Side-chain swaps in a nanobody against a DinB family protein

Target, a DinB family protein from a Saprospiraceae bacterium: MKKLILICCIGCTYLVHAQEKTFYTDLDGLVSRNQQQLVGLAQAFSEDQMNWRPAERIRSTGEALWHVAAANYFFMMSMGAKIPEDVDLVNMEKITGKANIVDAVEKSFAFLHDQVNMDKDADLNEVIKLSFGDFTRRSLLMLILEHSGEHKGQLIAYARSNGVVPPWSE

Starting nanobody (VHH), numbered sequentially along the chain, as is the target: EVQLVESGGGLVQPGGSLRLSCAASDYISSIDFVGWYRQAPGKGREFVAAINRGGSIFYADSVKGRFTISRDNSKNTVYLQMNSLRAEDTAVYYCAALRFGFDFTGYWGQGTQVTVSS

All structures and binding effects described here were predicted by computation, not measured.

1. Computational scoring of F58L+L98N+F104L placed it far below the starting design, the initial reference. In that design, binder Phe58 (CDR2) lay against target Gly80, Ala81 and Lys82. In CDR3, Leu98 touched target Leu89, and Phe104 covered target Trp66, His67, Ala70, Phe74 and Leu89. The variant could not be placed reliably. Shrinking two aromatic residues and making a leucine polar probably removed too much hydrophobic contact, although no swap could be singled out.

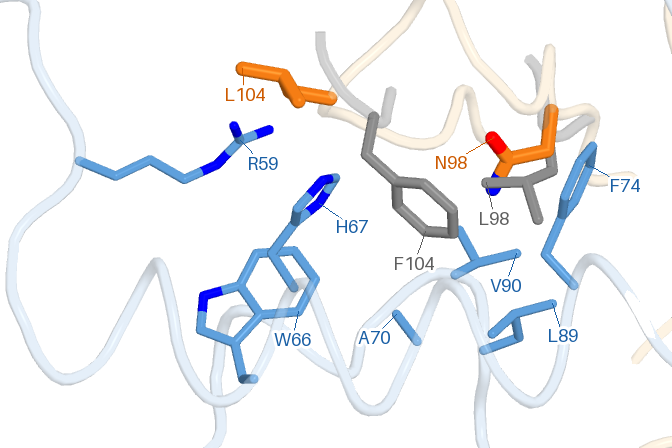
F104L and L98N laid onto the earlier pose near target Trp66, His67, Phe74 and Leu89, with old side chains gray, new ones orange and target residues blue. In every panel, a dashed line is a polar contact in that particular model; a bond that most other predictions lack is treated as absent in the text.

2. As a result of F100E, much predicted affinity was lost. Binder Phe100 (CDR3) had packed among target His67, Ala71, Phe74, Phe75 and Phe132, with its backbone hydrogen-bonded to target Ser131. No dependable complex emerged with glutamate, presumably because this largely aromatic site could not compensate a carboxylate for losing its water.

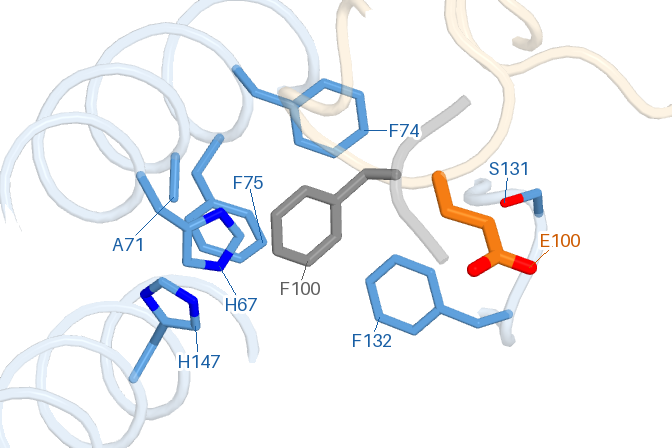
F100E laid onto the earlier pose near target His67, Phe74, Phe75 and Phe132.

3. The binder with G54L+Y59G+D103L was a far weaker predicted hit than the reference. In CDR2, Gly54 had grazed target Lys129 and the backbone of Tyr59 had hydrogen-bonded to target Lys82, while Asp103 (CDR3) had only brushed target Arg59. The variant's pose was uncertain. Crowding at position 54 or a loosened backbone at 59 were possible causes, neither tested alone.

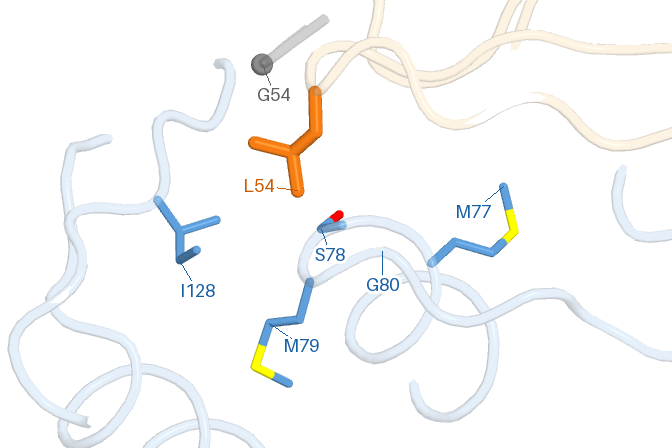
G54L near target Met77, Ser78, Gly80 and Ile128.

4. Scoring of R53L placed it above the reference in predicted binding. Binder Arg53 (CDR2) had rested on target Lys129, Leu130 and Ser131 and hydrogen-bonded to the Leu130 backbone. Leucine kept only the packing on Lys129 and Leu130, and binder Phe104 lost contact with target Trp66. The gain despite fewer contacts suggested that a nonpolar side chain suited this strand better than a positive charge beside a lysine. R53L was carried forward.

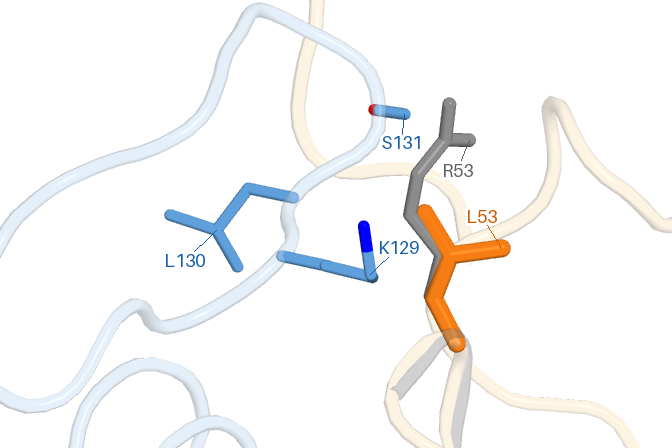
R53L beside target Lys129, Leu130 and Ser131.

5. With S30Y+N52T+F100L, modelled affinity was lost. Binder Tyr30 (CDR1), like serine, scarcely reached target Ser131. Thr52 (CDR2) packed on target Met77 in place of asparagine's hydrogen bond to that backbone. Leu100 kept target Phe74 and Phe132 but gave up His67, Ala71 and Phe75. Binder Phe104 traded target Leu89 for Ala71, and the backbone of binder Asp103 gained a hydrogen bond to target Arg59. An underfilled aromatic site was a plausible cause, as was the lost bond at position 52.

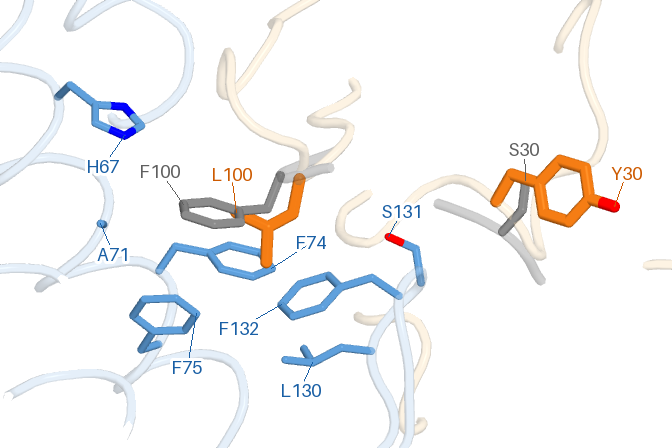
F100L and S30Y near target Phe74, Phe75, Ser131 and Phe132.

6. The binder carrying F33I+F100L+T105R was a weaker computed hit than the reference. Ile33 (CDR1) touched target Met77 as phenylalanine had, and Arg105 (CDR3) formed a salt bridge with target Glu93, where threonine had made no lasting contact. Leu100, however, retained only target Phe74. Binder Phe104 again left target Leu89, now reaching Ala71 and Phe75, and binder Asp32 lost its packing on Phe74. A second decline with F100L cast suspicion on that swap without isolating it.

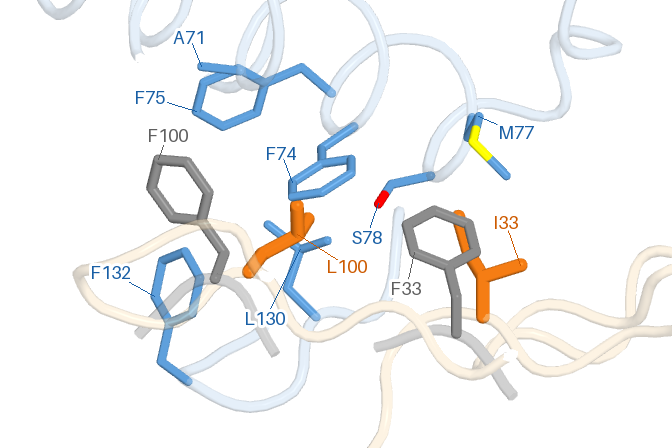
F100L and F33I near target Phe74, Phe75, Met77 and Phe132.

7. Computed scoring of F33I alone placed it about level with the reference, which was retained. Binder Ile33 kept the contact with target Met77 and added Phe74. An aromatic ring therefore seemed unnecessary here, and the decline in variant 6 more likely involved F100L or T105R.

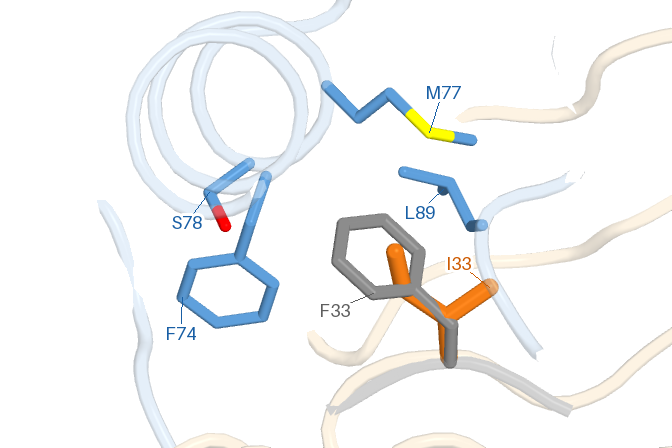
F33I near target Phe74 and Met77.

8. As a result of I28L+F33I+L98I, predicted affinity was gained. Binder position 28 (CDR1) made no persistent target contact before or after, and Ile33 again packed on target Phe74 and Met77. Whereas binder Leu98 had packed only on target Leu89, Ile98 also reached Phe74 and Val90. Binder Asn52 gained a hydrogen bond to the target Ser78 backbone. Since F33I alone was neutral, a better fit of the β-branched Ile98 to this hydrophobic patch was a reasonable, though unproven, explanation. All three swaps entered the reference.

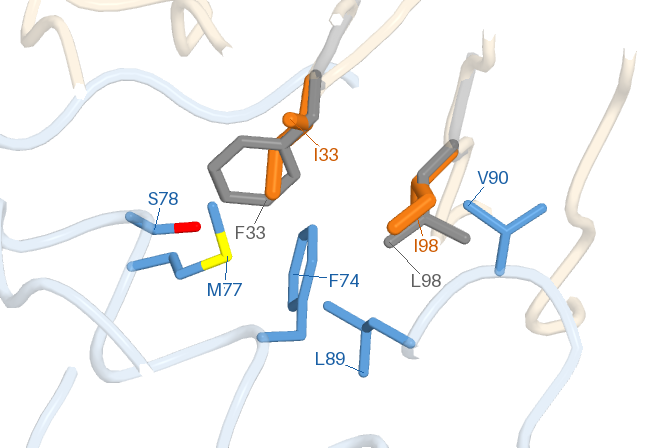
L98I and F33I near target Phe74, Met77, Leu89 and Val90.

9. The binder with L53D was predicted to be a much weaker hit than the reference. Leu53 had packed on target Lys129 and Leu130, and aspartate left no trustworthy pose. Although a carboxylate might have paired with the lysine, the series of leucine, arginine and aspartate suggested a need for hydrocarbon contact, which arginine's long stem could partly supply and aspartate could not.

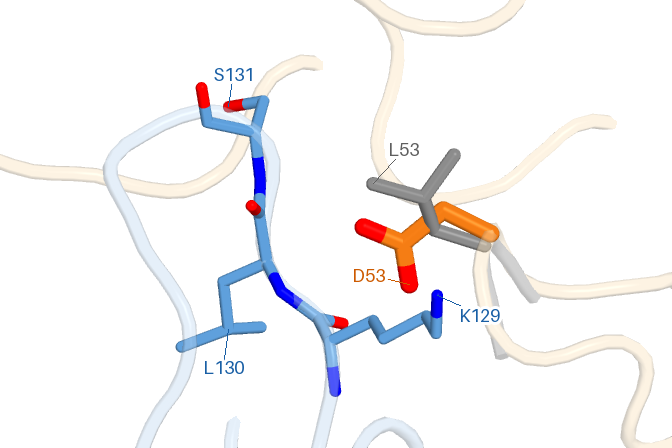
L53D laid onto the earlier pose beside target Lys129, Leu130 and Ser131.

10. Scoring of S30T+G54L+F58L put its predicted binding far below the reference, with no settled pose. Binder Ser30 and Gly54 had only skimmed target Ser131 and Lys129, respectively, whereas Phe58 had spanned target Met77, Gly80, Ala81 and Lys82. G54L and F58L had each appeared in an earlier large decline, so excess bulk at 54 and loss of the flat ring at 58 both remained suspects.

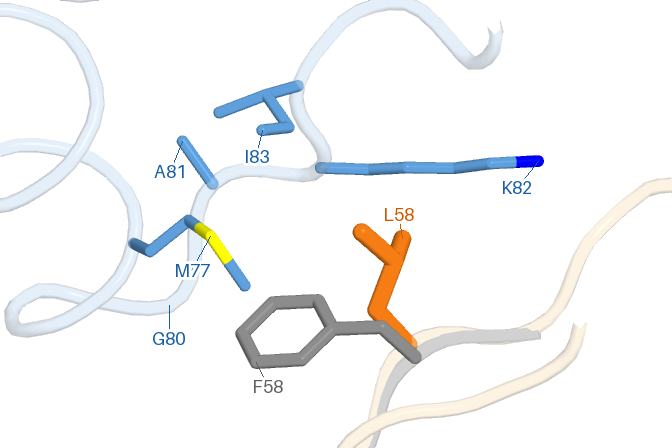
F58L laid onto the earlier pose near target Met77, Gly80, Ala81 and Lys82.

11. With S56N, computed affinity was neither appreciably gained nor lost. Binder Asn56 (CDR2) packed on target Gly80, which serine had hardly reached, and binder Leu53 picked up target Ser131. Meanwhile, binder Asn52 lost its hydrogen bond to target Ser78, and binder Asp103 lost a salt bridge that it made with target Arg59 in the reference. These changes may have cancelled, and the swap was not kept.

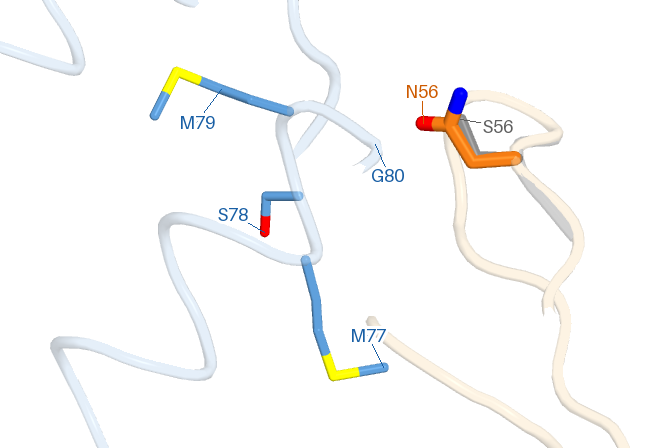
S56N near target Ser78, Met79 and Gly80.

12. The binder with D103A was a predicted hit comparable to the reference. Alanine gave up the salt bridge to target Arg59 and stayed only marginally in contact. The ion pair apparently contributed little, as is common when water competes for both charges. The reference kept Asp103.

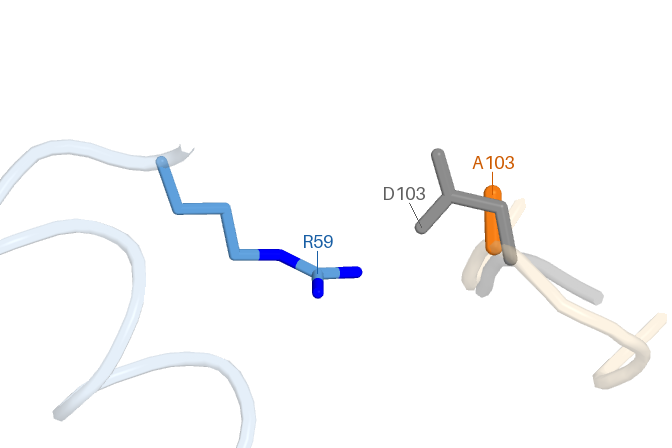
D103A beside target Arg59.

13. Computational scoring of G106Q placed it far below the reference. Binder Gly106 (CDR3) had just grazed target Val90, whereas glutamine packed on it and hydrogen-bonded to its backbone. Binder Asn52 lost its bond to target Ser78, but that had also happened harmlessly in variant 11. The contacts thus did not explain the drop, and the loop may have needed glycine's small size or backbone freedom.

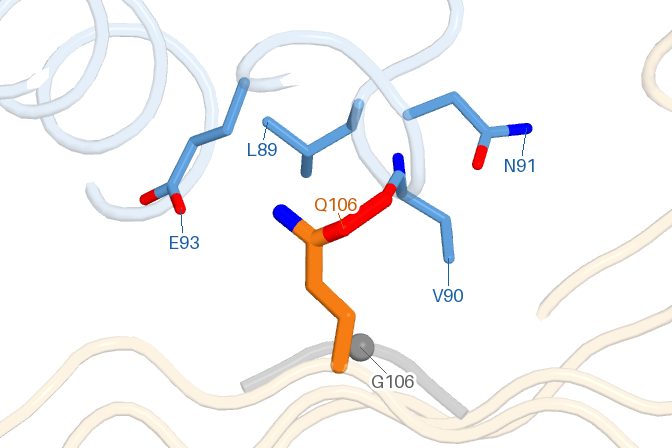
G106Q near target Leu89, Val90 and Asn91.

14. As a result of G54S, modelled affinity was gained. Binder Ser54 hydrogen-bonded to the backbone of target Lys129, which glycine had merely approached, and neighbouring Leu53 added packing on target Ser131. A small hydroxyl side chain seemed able to satisfy the target's backbone without crowding it, something the leucine of variants 3 and 10 could not have offered. G54S joined the reference.

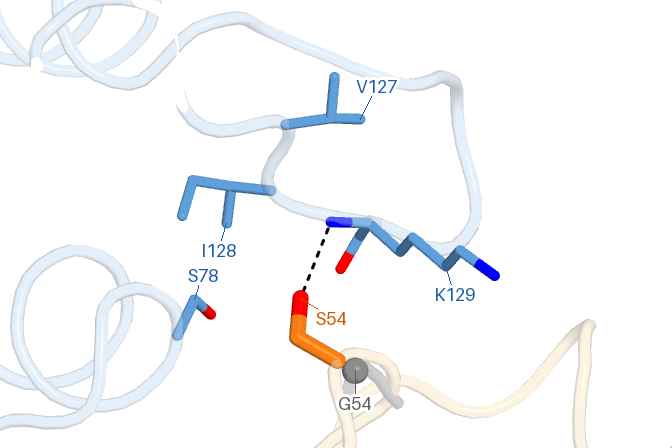
G54S near target Ile128 and Lys129.

15. The binder with I33Y+G101N+F102G was a stronger predicted hit than the reference. Tyr33 kept target Met77 but not Phe74. In CDR3, position 101 remained without stable target contact, while Gly102 lightly touched target Arg59 and His67, where phenylalanine had held no contact. Binder Asn52 gained packing on target Met77 and binder Ala96 on target Val90, whereas binder Leu53 lost target Ser131 and binder Phe100 lost a contact with target His147. These shifts gave no clear explanation, although moving the glycine may have eased the loop's conformation. All three swaps were kept.

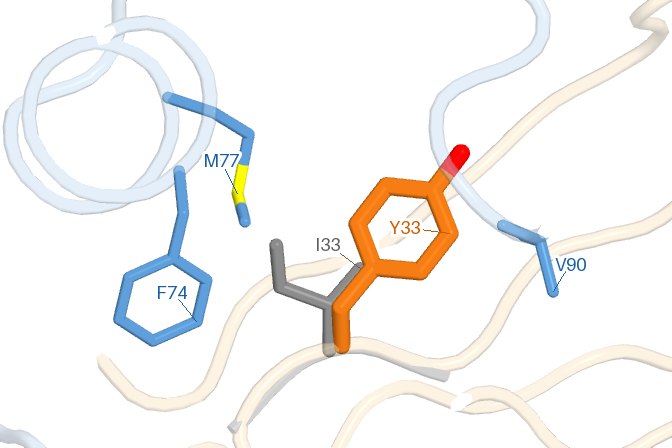
I33Y near target Phe74, Met77 and Val90.

Variant 15 was the best design overall and was predicted to bind far better than the start, with a confidently modelled interface. It carried I28L+F33Y+R53L+G54S+L98I+G101N+F102G.

Final nanobody: EVQLVESGGGLVQPGGSLRLSCAASDYLSSIDYVGWYRQAPGKGREFVAAINLSGSIFYADSVKGRFTISRDNSKNTVYLQMNSLRAEDTAVYYCAAIRFNGDFTGYWGQGTQVTVSS

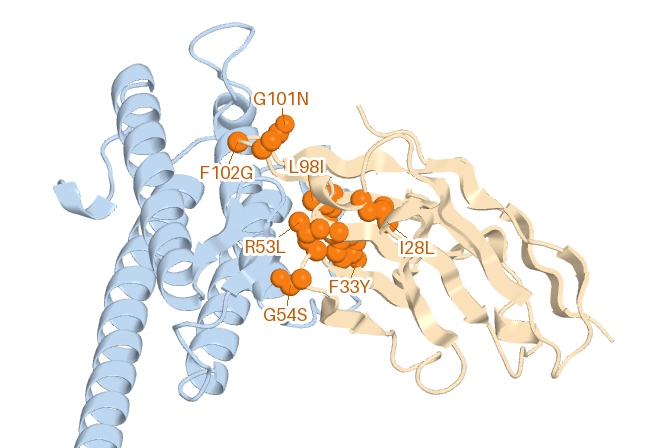
The whole final complex, with the target pale blue, the binder pale orange and side chains differing from the start as orange spheres.

The predictions favored a hydrophobic CDR3 centred on target Phe74. Binder Phe100 filled the site lined by target His67, Ala71, Phe75 and Phe132, and Ile98 and Phe104 extended the packing to target Leu89. Binder Tyr37, Ala96 and Trp108 gathered around target Val90. In CDR2, the favored residues were a nonpolar Leu53 against target Lys129 and Leu130, and a small, hydrogen-bonding Ser54. Binder Phe58 stayed over target Gly80 to Lys82, and position 33 accommodated aromatic or branched side chains against target Met77. Polar contacts retained throughout, but not tested alone, included binder Asp32 with target Ser131, binder Asn52 with the target Met77 backbone, and binder Tyr59 and Asp61 with target Lys82.

The predictions most clearly disfavored acidic residues at binder positions 53 and 100 and glutamine in place of Gly106. Leucine at 54, 58, 100 or 104 also accompanied predicted losses, though only in combination with other swaps. Salt bridges and added contacts did not by themselves ensure a predicted gain.